Mutational analysis of a nanobody against an Acidovorax surface-adhesin E family protein

A loop phenylalanine, flanked by strands carrying arginine and tyrosine side chains, marked the site studied on the target, a surface-adhesin E family protein from Acidovorax. The binder was a 126-residue nanobody (VHH). All structures and outcomes were obtained by computation, and none was measured experimentally.

Target sequence, possibly a single domain of the protein: MWLTITGDPQSATTDTVEVDATSAMAFESMRMVKLRVNRARPRTGFDGNPYQSYYSTAIVDCTEQKAWHRTLSLFEMPLWRGKMRIADSTEGEGREVSFAEMASNPRDRLIKAACAIALRGS

Starting binder sequence: EVQLVESGGGLVQAGDSLRLSCTASGRTISDAVMAWFRQAPGKEREFVSVIFLSNGPTDYADSVRGRFSISADSAKNTVYLQMNSLKPEDTAVYYCAVDYRNSALDVDDENGYDHWGQGTQVTVSS

In silico complex, binder last:
């Protein structure tokens, strides 16, 4: 079910972004997509704790060309293994989707892919 | 309006110490994430250090770990960067930044910071 936008989902040391297009929902200019990300190296998250991989439910605004994480499930280990911590936000729009220090620009490809999902009948 | 003003930059010799200050106005920093970034001539801006003021954690770029220390005085709405054992490669404009919106996942993502100071020049001669 996972479509690889960039990287290699079997490599712990490769920056990887994948989307589950079969779970995607569309409403007007908005898309909700599930994604998972592996980072080649450990990162320090917004909560001061390390992570190296995560699952997210992201919201994409196709008019504004913006995306943000509605929910985040963070792992200190690569490849979505080990203990998970939840980093949901109930305030504001949530955290903007960004892929700092990834060589290619998967953010634009993710948004393009999400926005190509056909609207269901109104 | 939130404004950040850095100070404490200057010309020093290799091996010297220098302390930068960043004072915020318009909003208390007591629940903010505050960071220092730097930009050397001809290079991209890079992460230096971060402090989480709500609960105190700090982190550093590998290039400065063990030499630089970030701290805060919430009563003065001020964050400090103590820079020890300075090297010529530390020469840069140093920027203070604050995140109130929690708008990025990673602390070293400059796009996650709401407000930036004007910068203060640090020059380290050999």
């Amino acid at each position: 079910m996972w479509l690889t936008i960039t990287g290699d989902p079997q490599s712990a040391t490769t920056d990887t972004v994948e989307v589950d297009a079969t779970s995607a929902m569309a409403f007007e200019s908005m898309r909700m997509v599930k994604l998972r990300v592996n980072r080649a190296r450990p990162r320090t998250g917004f909560d001061g704790n390390p992570y190296q991989s995560y699952y997210s439910t992201a919201i994409v605004d196709c008019t504004e060309q913006k995306a943000w994480h509605r929910t985040l499930s963070l792992f200190e280990m690569p490849l979505w293994r080990g203990k998970m911590r939840i980093a949901d936000s109930t305030e504001g729009e949530g955290r903007e989707v960004s892929f700092a220090e990834m060589a290619s620009n998967p953010r634009d490809r993710l948004i393009k892919a999400a926005c190509a999902i056909a609207l269901r009948g109104s | 309006e939130v404004q950040l003003v850095e100070s404490g930059g200057g010309l020093v010799q290799a091996g010297d110490s220098l302390r930068l200050s960043c004072t915020a106005s318009g909003r208390t920093i007591s629940d903010a994430v505050m960071a220092w970034f730097r930009q050397a001539p001809g290079k991209e801006r890079e992460f230096v250090s971060v402090i989480f003021l709500s609960n105190g954690p700090t982190d550093y770029a590998d290039s400065v770990r063990g030499r630089f220390s970030i701290s805060a005085d919430s009563a003065k709405n001020t964050v400090y960067l103590q820079m020890n054992s300075l090297k010529p490669e530390d020469t840069a404009v140093y920027y203070c930044a604050v995140d109130y919106r929690n708008s990025a996942l990673d602390v070293d993502d400059e796009n996650g910071y709401d407000h930036w100071g004007q910068g203060t020049q640090v020059t380290v001669s050999s």

Residues were numbered sequentially along each chain, so binder positions do not follow an antibody numbering scheme. In the starting model, CDR3 made most of the interface. Binder L105 and V107 formed backbone hydrogen bonds with target F46, the loop phenylalanine, and T44, respectively. From CDR2, F52 rested against target F46, D47 and G48, and D59 hydrogen-bonded to target T44, while framework D62 formed a salt bridge with target R41. Each trial applied one mutation to the baseline, the best design up to that point.

Trial 1 tested D106E, which was predicted to be detrimental to binding relative to the baseline. In CDR3, D106 had formed salt bridges with target R39 and R43, lain against R43 and Y51, and hydrogen-bonded to Y51. The variant could not be placed reliably on the target. Glutamate keeps the charge but adds a methylene group, which suggested that the reach of the carboxylate mattered in this group of strand residues.

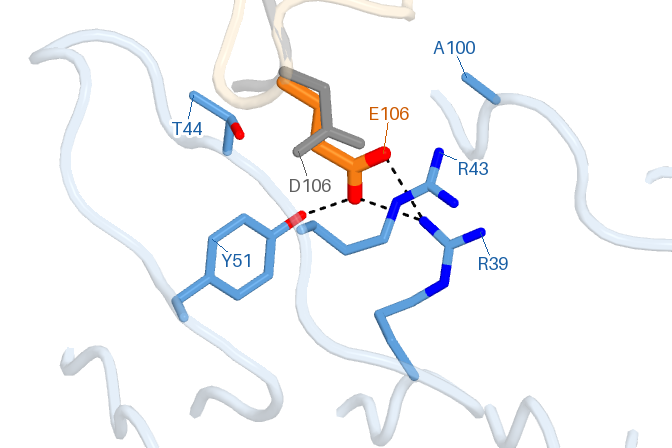
D106E near target R39, R43 and Y51, with the old side chain in gray, the new one in orange and target residues in blue. These views use one predicted model apiece and draw its polar contacts as dashes; the text counts only contacts that most of the models share.

After D106S in trial 2, the binder showed a predicted loss in affinity. Serine is shorter than aspartate and uncharged, so it could not reproduce the salt bridges to target R39 and R43. No dependable model of the complex emerged, leaving the loss of charge as a plausible but unconfirmed cause.

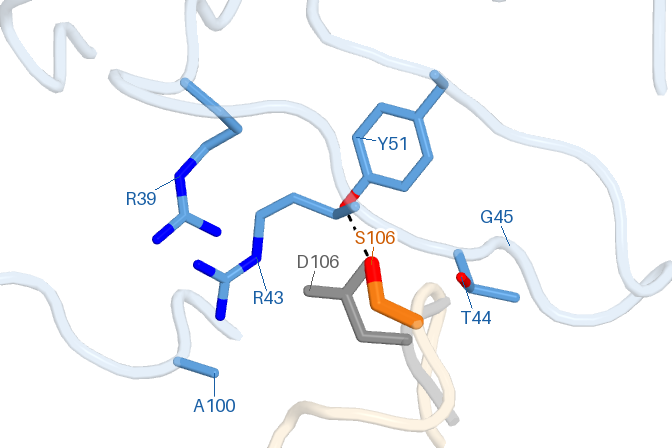
D106S with target R39, R43, G45 and Y51.

In trial 3, the binder with D109L underperformed the baseline in the prediction. The CDR3 aspartate had hydrogen-bonded to target S98 and touched A100, both loop residues. Leucine might suit an alanine neighbor, but its side chain cannot accept a hydrogen bond. That may have accounted for the result, although the position of the variant on the target was uncertain.

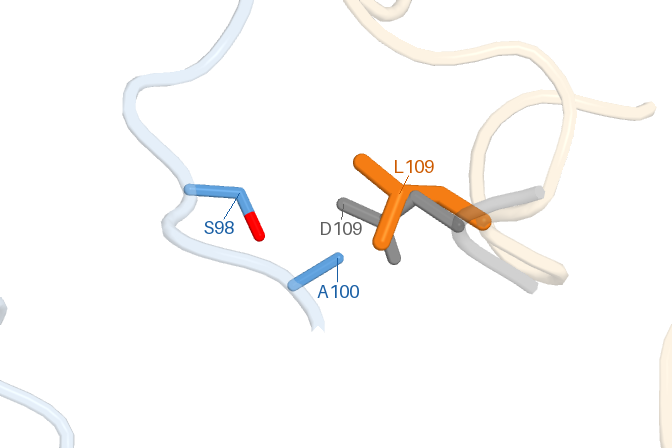
D109L beside target S98 and A100.

The A104I variant of trial 4 was predicted to bind less strongly. The CDR3 alanine had only grazed target F46 and R95, and the isoleucine variant gave no trustworthy complex, so the contacts did not explain the outcome. A larger, β-branched side chain may have been hard to accommodate between binder S103 and L105, both of which bonded to the target backbone.

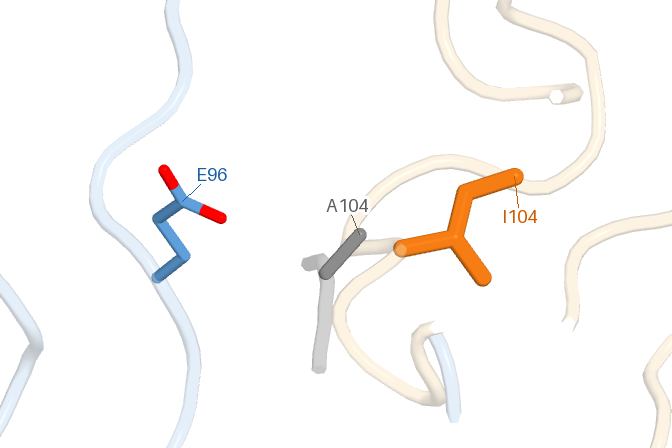
A104I near target E96.

Trial 5 introduced D106T, and the calculation indicated that it was unfavorable for binding. Threonine offers a hydroxyl that could in principle bond to target Y51, but no charge for R39 and R43. The binding mode was unresolved; the outcome was consistent with a need for the aspartate's salt bridges.

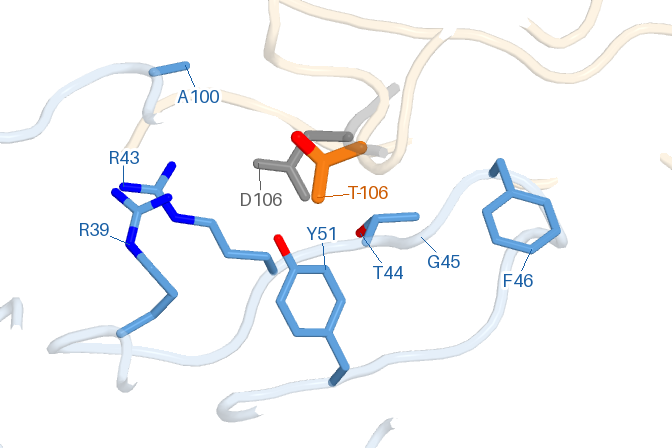
D106T with target R39, R43, F46 and Y51.

Following N102W in trial 6, modelled affinity fell below that of the baseline. The CDR3 asparagine had lain against target F46. Tryptophan can stack with phenylalanine, but no reliable arrangement was found for this variant. The indole may have been too bulky for a spot that binder F52 and L105 also approached.

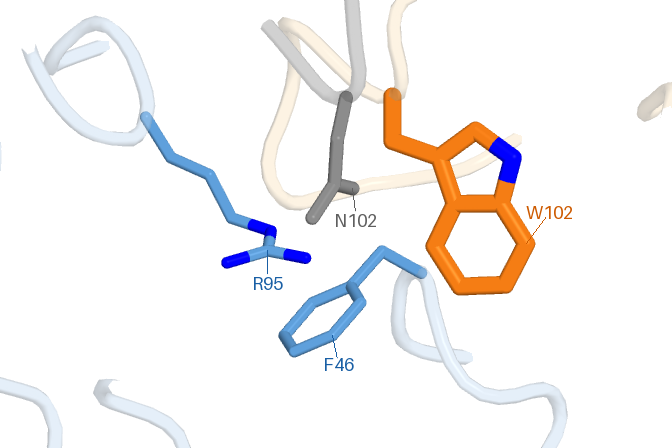
N102W next to target F46 and R95.

In trial 7, the binder with S103R was predicted to outbind the baseline. The CDR3 serine had engaged the target through a main-chain hydrogen bond with E96. Arginine kept that bond and added a salt bridge with target E93, so a long, positive side chain appeared to complement this acidic loop. Contacts around target F46 also shifted: binder V33, D99 and A104 came to touch it, while L105 stopped packing against it and F52 drew away from target D47. S103R was carried forward into the baseline.

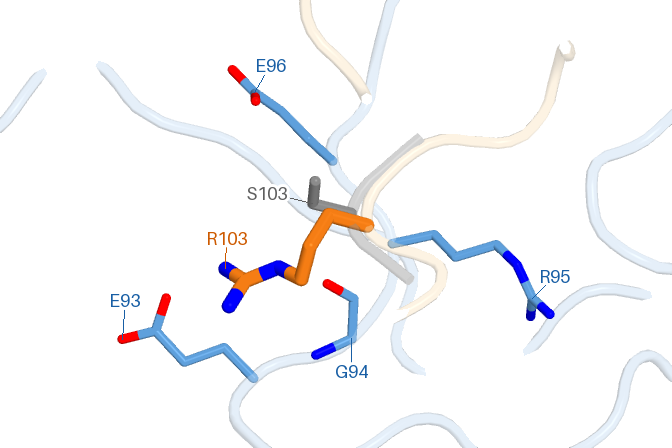
S103R along target E93, G94, R95 and E96.

The D106N variant of trial 8 was expected to bind much less strongly than the new baseline. Asparagine has nearly the size and shape of aspartate and can still form hydrogen bonds, but cannot form salt bridges with target R39 and R43. Although the complex could not be modelled with confidence, so large a penalty for so conservative a change pointed to the importance of the negative charge.

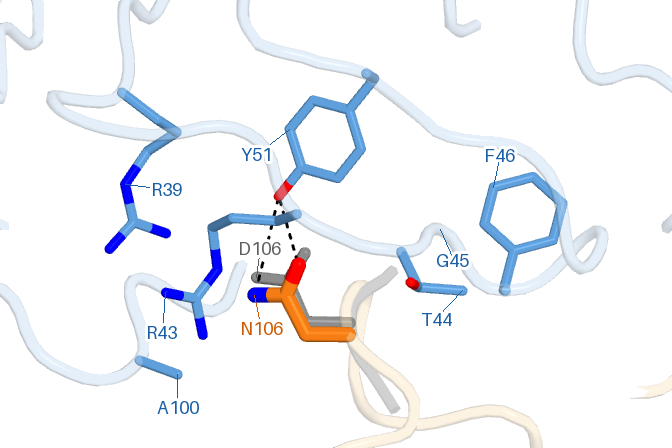
D106N with target R39, R43, G45 and Y51.

Trial 9 applied D106S again, now alongside R103, and the mutation was computed to be detrimental to binding. This time the contacts could be examined. Serine still touched target Y51 and hydrogen-bonded to it, but the salt bridges to R39 and R43 and the packing against R43 were gone. The tyrosine contact alone was apparently insufficient. Together with the glutamate result, this implied that position 106 needed both the charge and the length of aspartate.

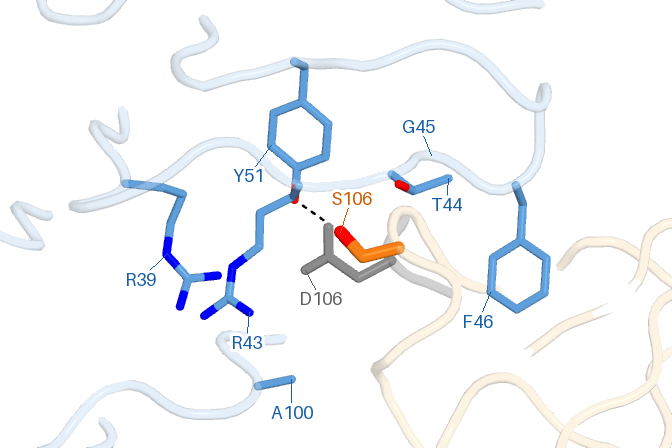
D106S in the S103R background, with target R39, R43 and Y51.

After R103M in trial 10, the binder showed a large drop in predicted affinity. Arginine had supplied the salt bridge to target E93 as well as the main-chain bond to E96. Methionine is also long and flexible but has no charge, suggesting that length alone did not serve here. Its placement was unreliable, and the lost salt bridge may not have been the whole explanation, since the uncharged starting serine had supported a modelled complex.

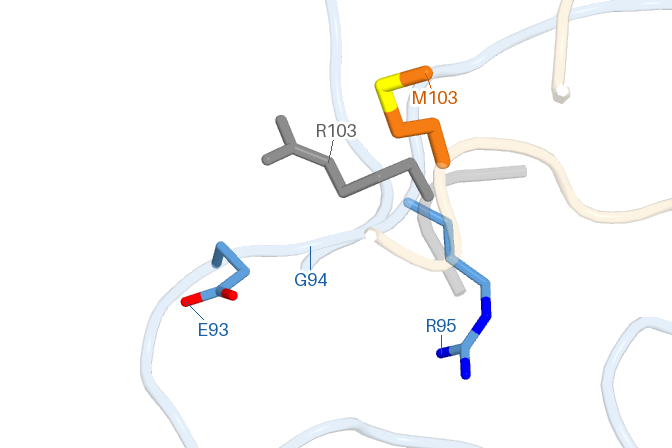
R103M near target E93, G94 and R95.

In trial 11, the binder with Y113G fell far short of the baseline in the calculation. In the baseline model, this tyrosine near the end of CDR3 had rested on target F46. Glycine removes the ring and makes the backbone more flexible, so both the aromatic contact and the shape of CDR3 may have suffered. Without a credible pose for the variant, the two effects could not be separated.

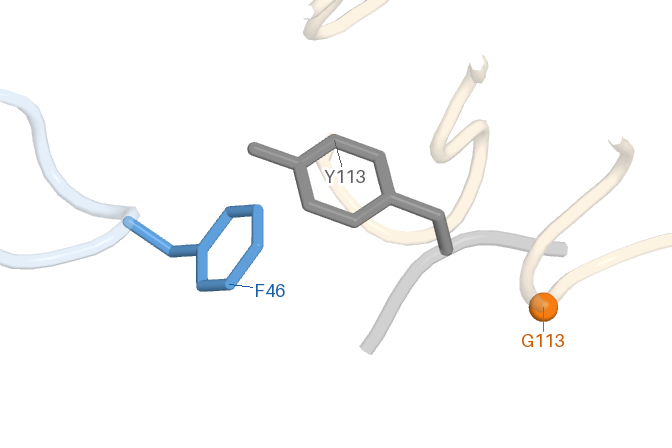
Y113G near target F46, with the variant laid onto the pose of the earlier design.

The N102L variant of trial 12 was predicted to bind more strongly. In the baseline model, the asparagine had touched target T90; with leucine, that contact gave way to a backbone hydrogen bond with target R95. Binder L105 regained its packing on target F46, F52 returned to D47, and D59 settled against T44, while binder V33, D99 and A104 left F46. Because a backbone bond does not require leucine, the benefit may have come from a reseating of CDR3 around a nonpolar side chain smaller than tryptophan. N102L joined S103R in the baseline.

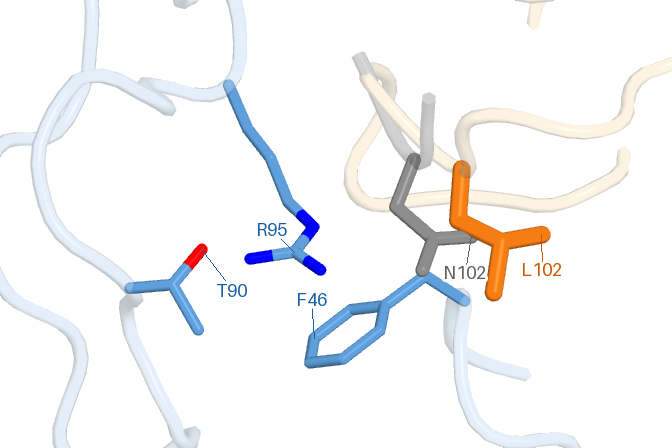
N102L with target F46, T90 and R95.

Trial 13 tested D108R, which was predicted to be highly beneficial for binding. The CDR3 aspartate had formed a salt bridge with target R43 but had also sat close to the like charge of target E101. Arginine reversed the arrangement, lying against E101 and forming a salt bridge with it while remaining near the positive R43. Pairing with E101 appeared to be worth more, perhaps because binder D106 still supplied a partner for R43.

Elsewhere, binder P57 met target G48, and binder R101 hydrogen-bonded to the backbone of target E93, although this brought it near the positive target R95. Binder L105 lost its packing on target F46, and D106 lost its salt bridge with target R39. D108R was added to the baseline.

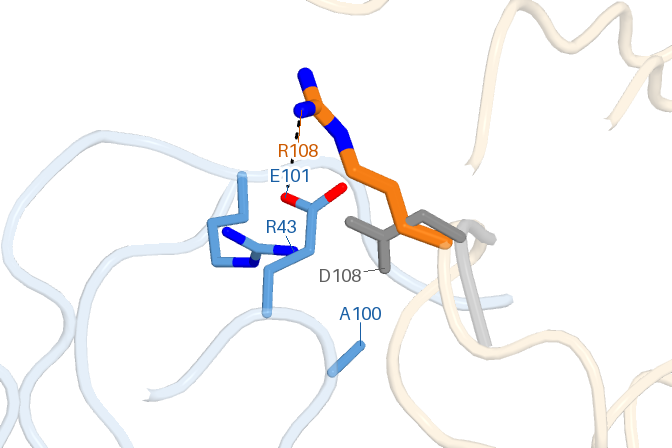
D108R with target R43, A100 and E101.

With L102G in trial 14, the binder showed a predicted loss in affinity. In the updated baseline, leucine had packed against target F46 in addition to making the backbone bond with R95. Glycine preserved the bond but not the packing. Binder R101 also lost its bond to target E93 and moved away from R95, whereas R103 regained a salt bridge with E93 that the baseline lacked, and F52 reached target T44. The net loss suggested that the leucine side chain itself contributed, by covering F46 or by restraining the loop.

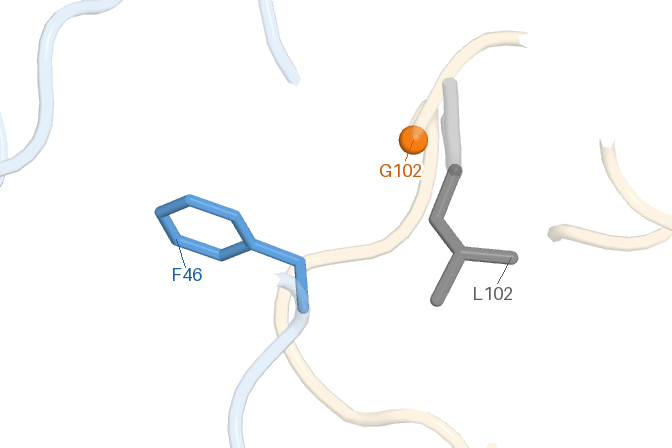
L102G beside target F46.

In trial 15, the binder with R103E was computed to underperform the baseline by a wide margin. Arginine had held the main-chain bond to target E96, whereas glutamate only brushed R95 and E96. Binder R101 again lost its bond to target E93 and its proximity to R95, and F52 gained a contact with T44. A negative side chain was probably repelled by E93 and E96, loosening this stretch of CDR3. With the serine and methionine results, this supported a preference for positive charge here, even though the baseline model showed no direct salt bridge from R103.

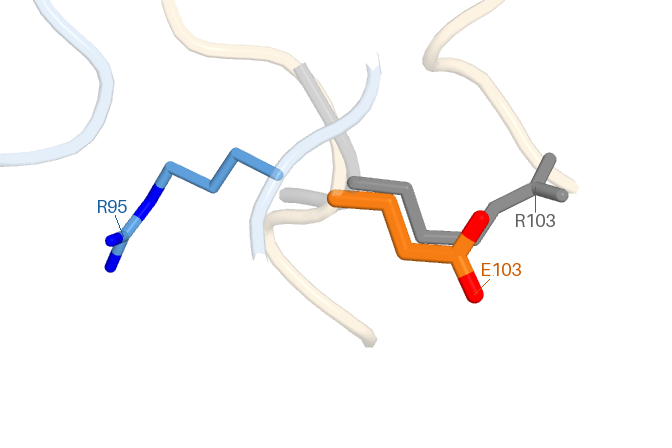
R103E near target R95.

The best design overall carried N102L, S103R and D108R. It was predicted to bind far better than the starting nanobody, and its interface was modelled with confidence.

Final binder sequence: EVQLVESGGGLVQAGDSLRLSCTASGRTISDAVMAWFRQAPGKEREFVSVIFLSNGPTDYADSVRGRFSISADSAKNTVYLQMNSLKPEDTAVYYCAVDYRLRALDVRDENGYDHWGQGTQVTVSS

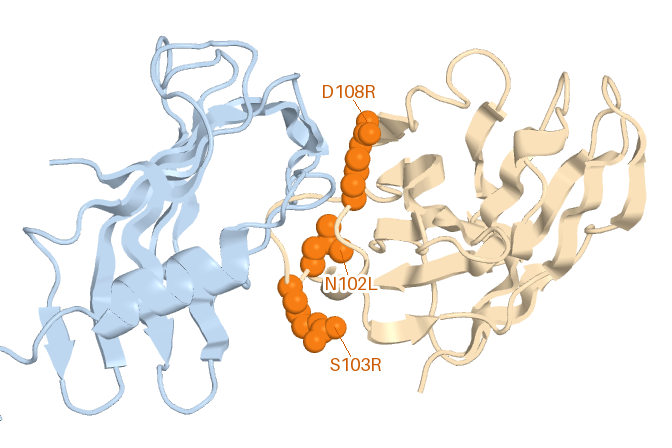
The whole final complex, with the target in pale blue, the binder in pale orange and the side chains that differ from the start as orange spheres.

The predictions favored a binder whose CDR3 paired with the target backbone at T44, F46 and E96 and matched the local charges position by position. They favored aspartate at binder position 106, facing target R43 and Y51, arginine at 108 for target E101, and arginine at 103 beside the loop bearing E93 and E96. A medium-sized hydrophobic residue, leucine, was preferred at 102 against target F46, along with retention of Y113, the small A104, and D109 for its hydrogen bond to target S98. Binder F52, P57, D59, D62, R101, L105 and V107 also carried the final interface, with L105 against target Y51, Y54, L72 and L74, but these positions were not varied. The predictions argued against neutralizing or lengthening D106, placing methionine or an acid at 103, keeping an acid at 108, using tryptophan or glycine at 102, introducing branched hydrophobic residues at 104 or 109, and removing the ring at 113.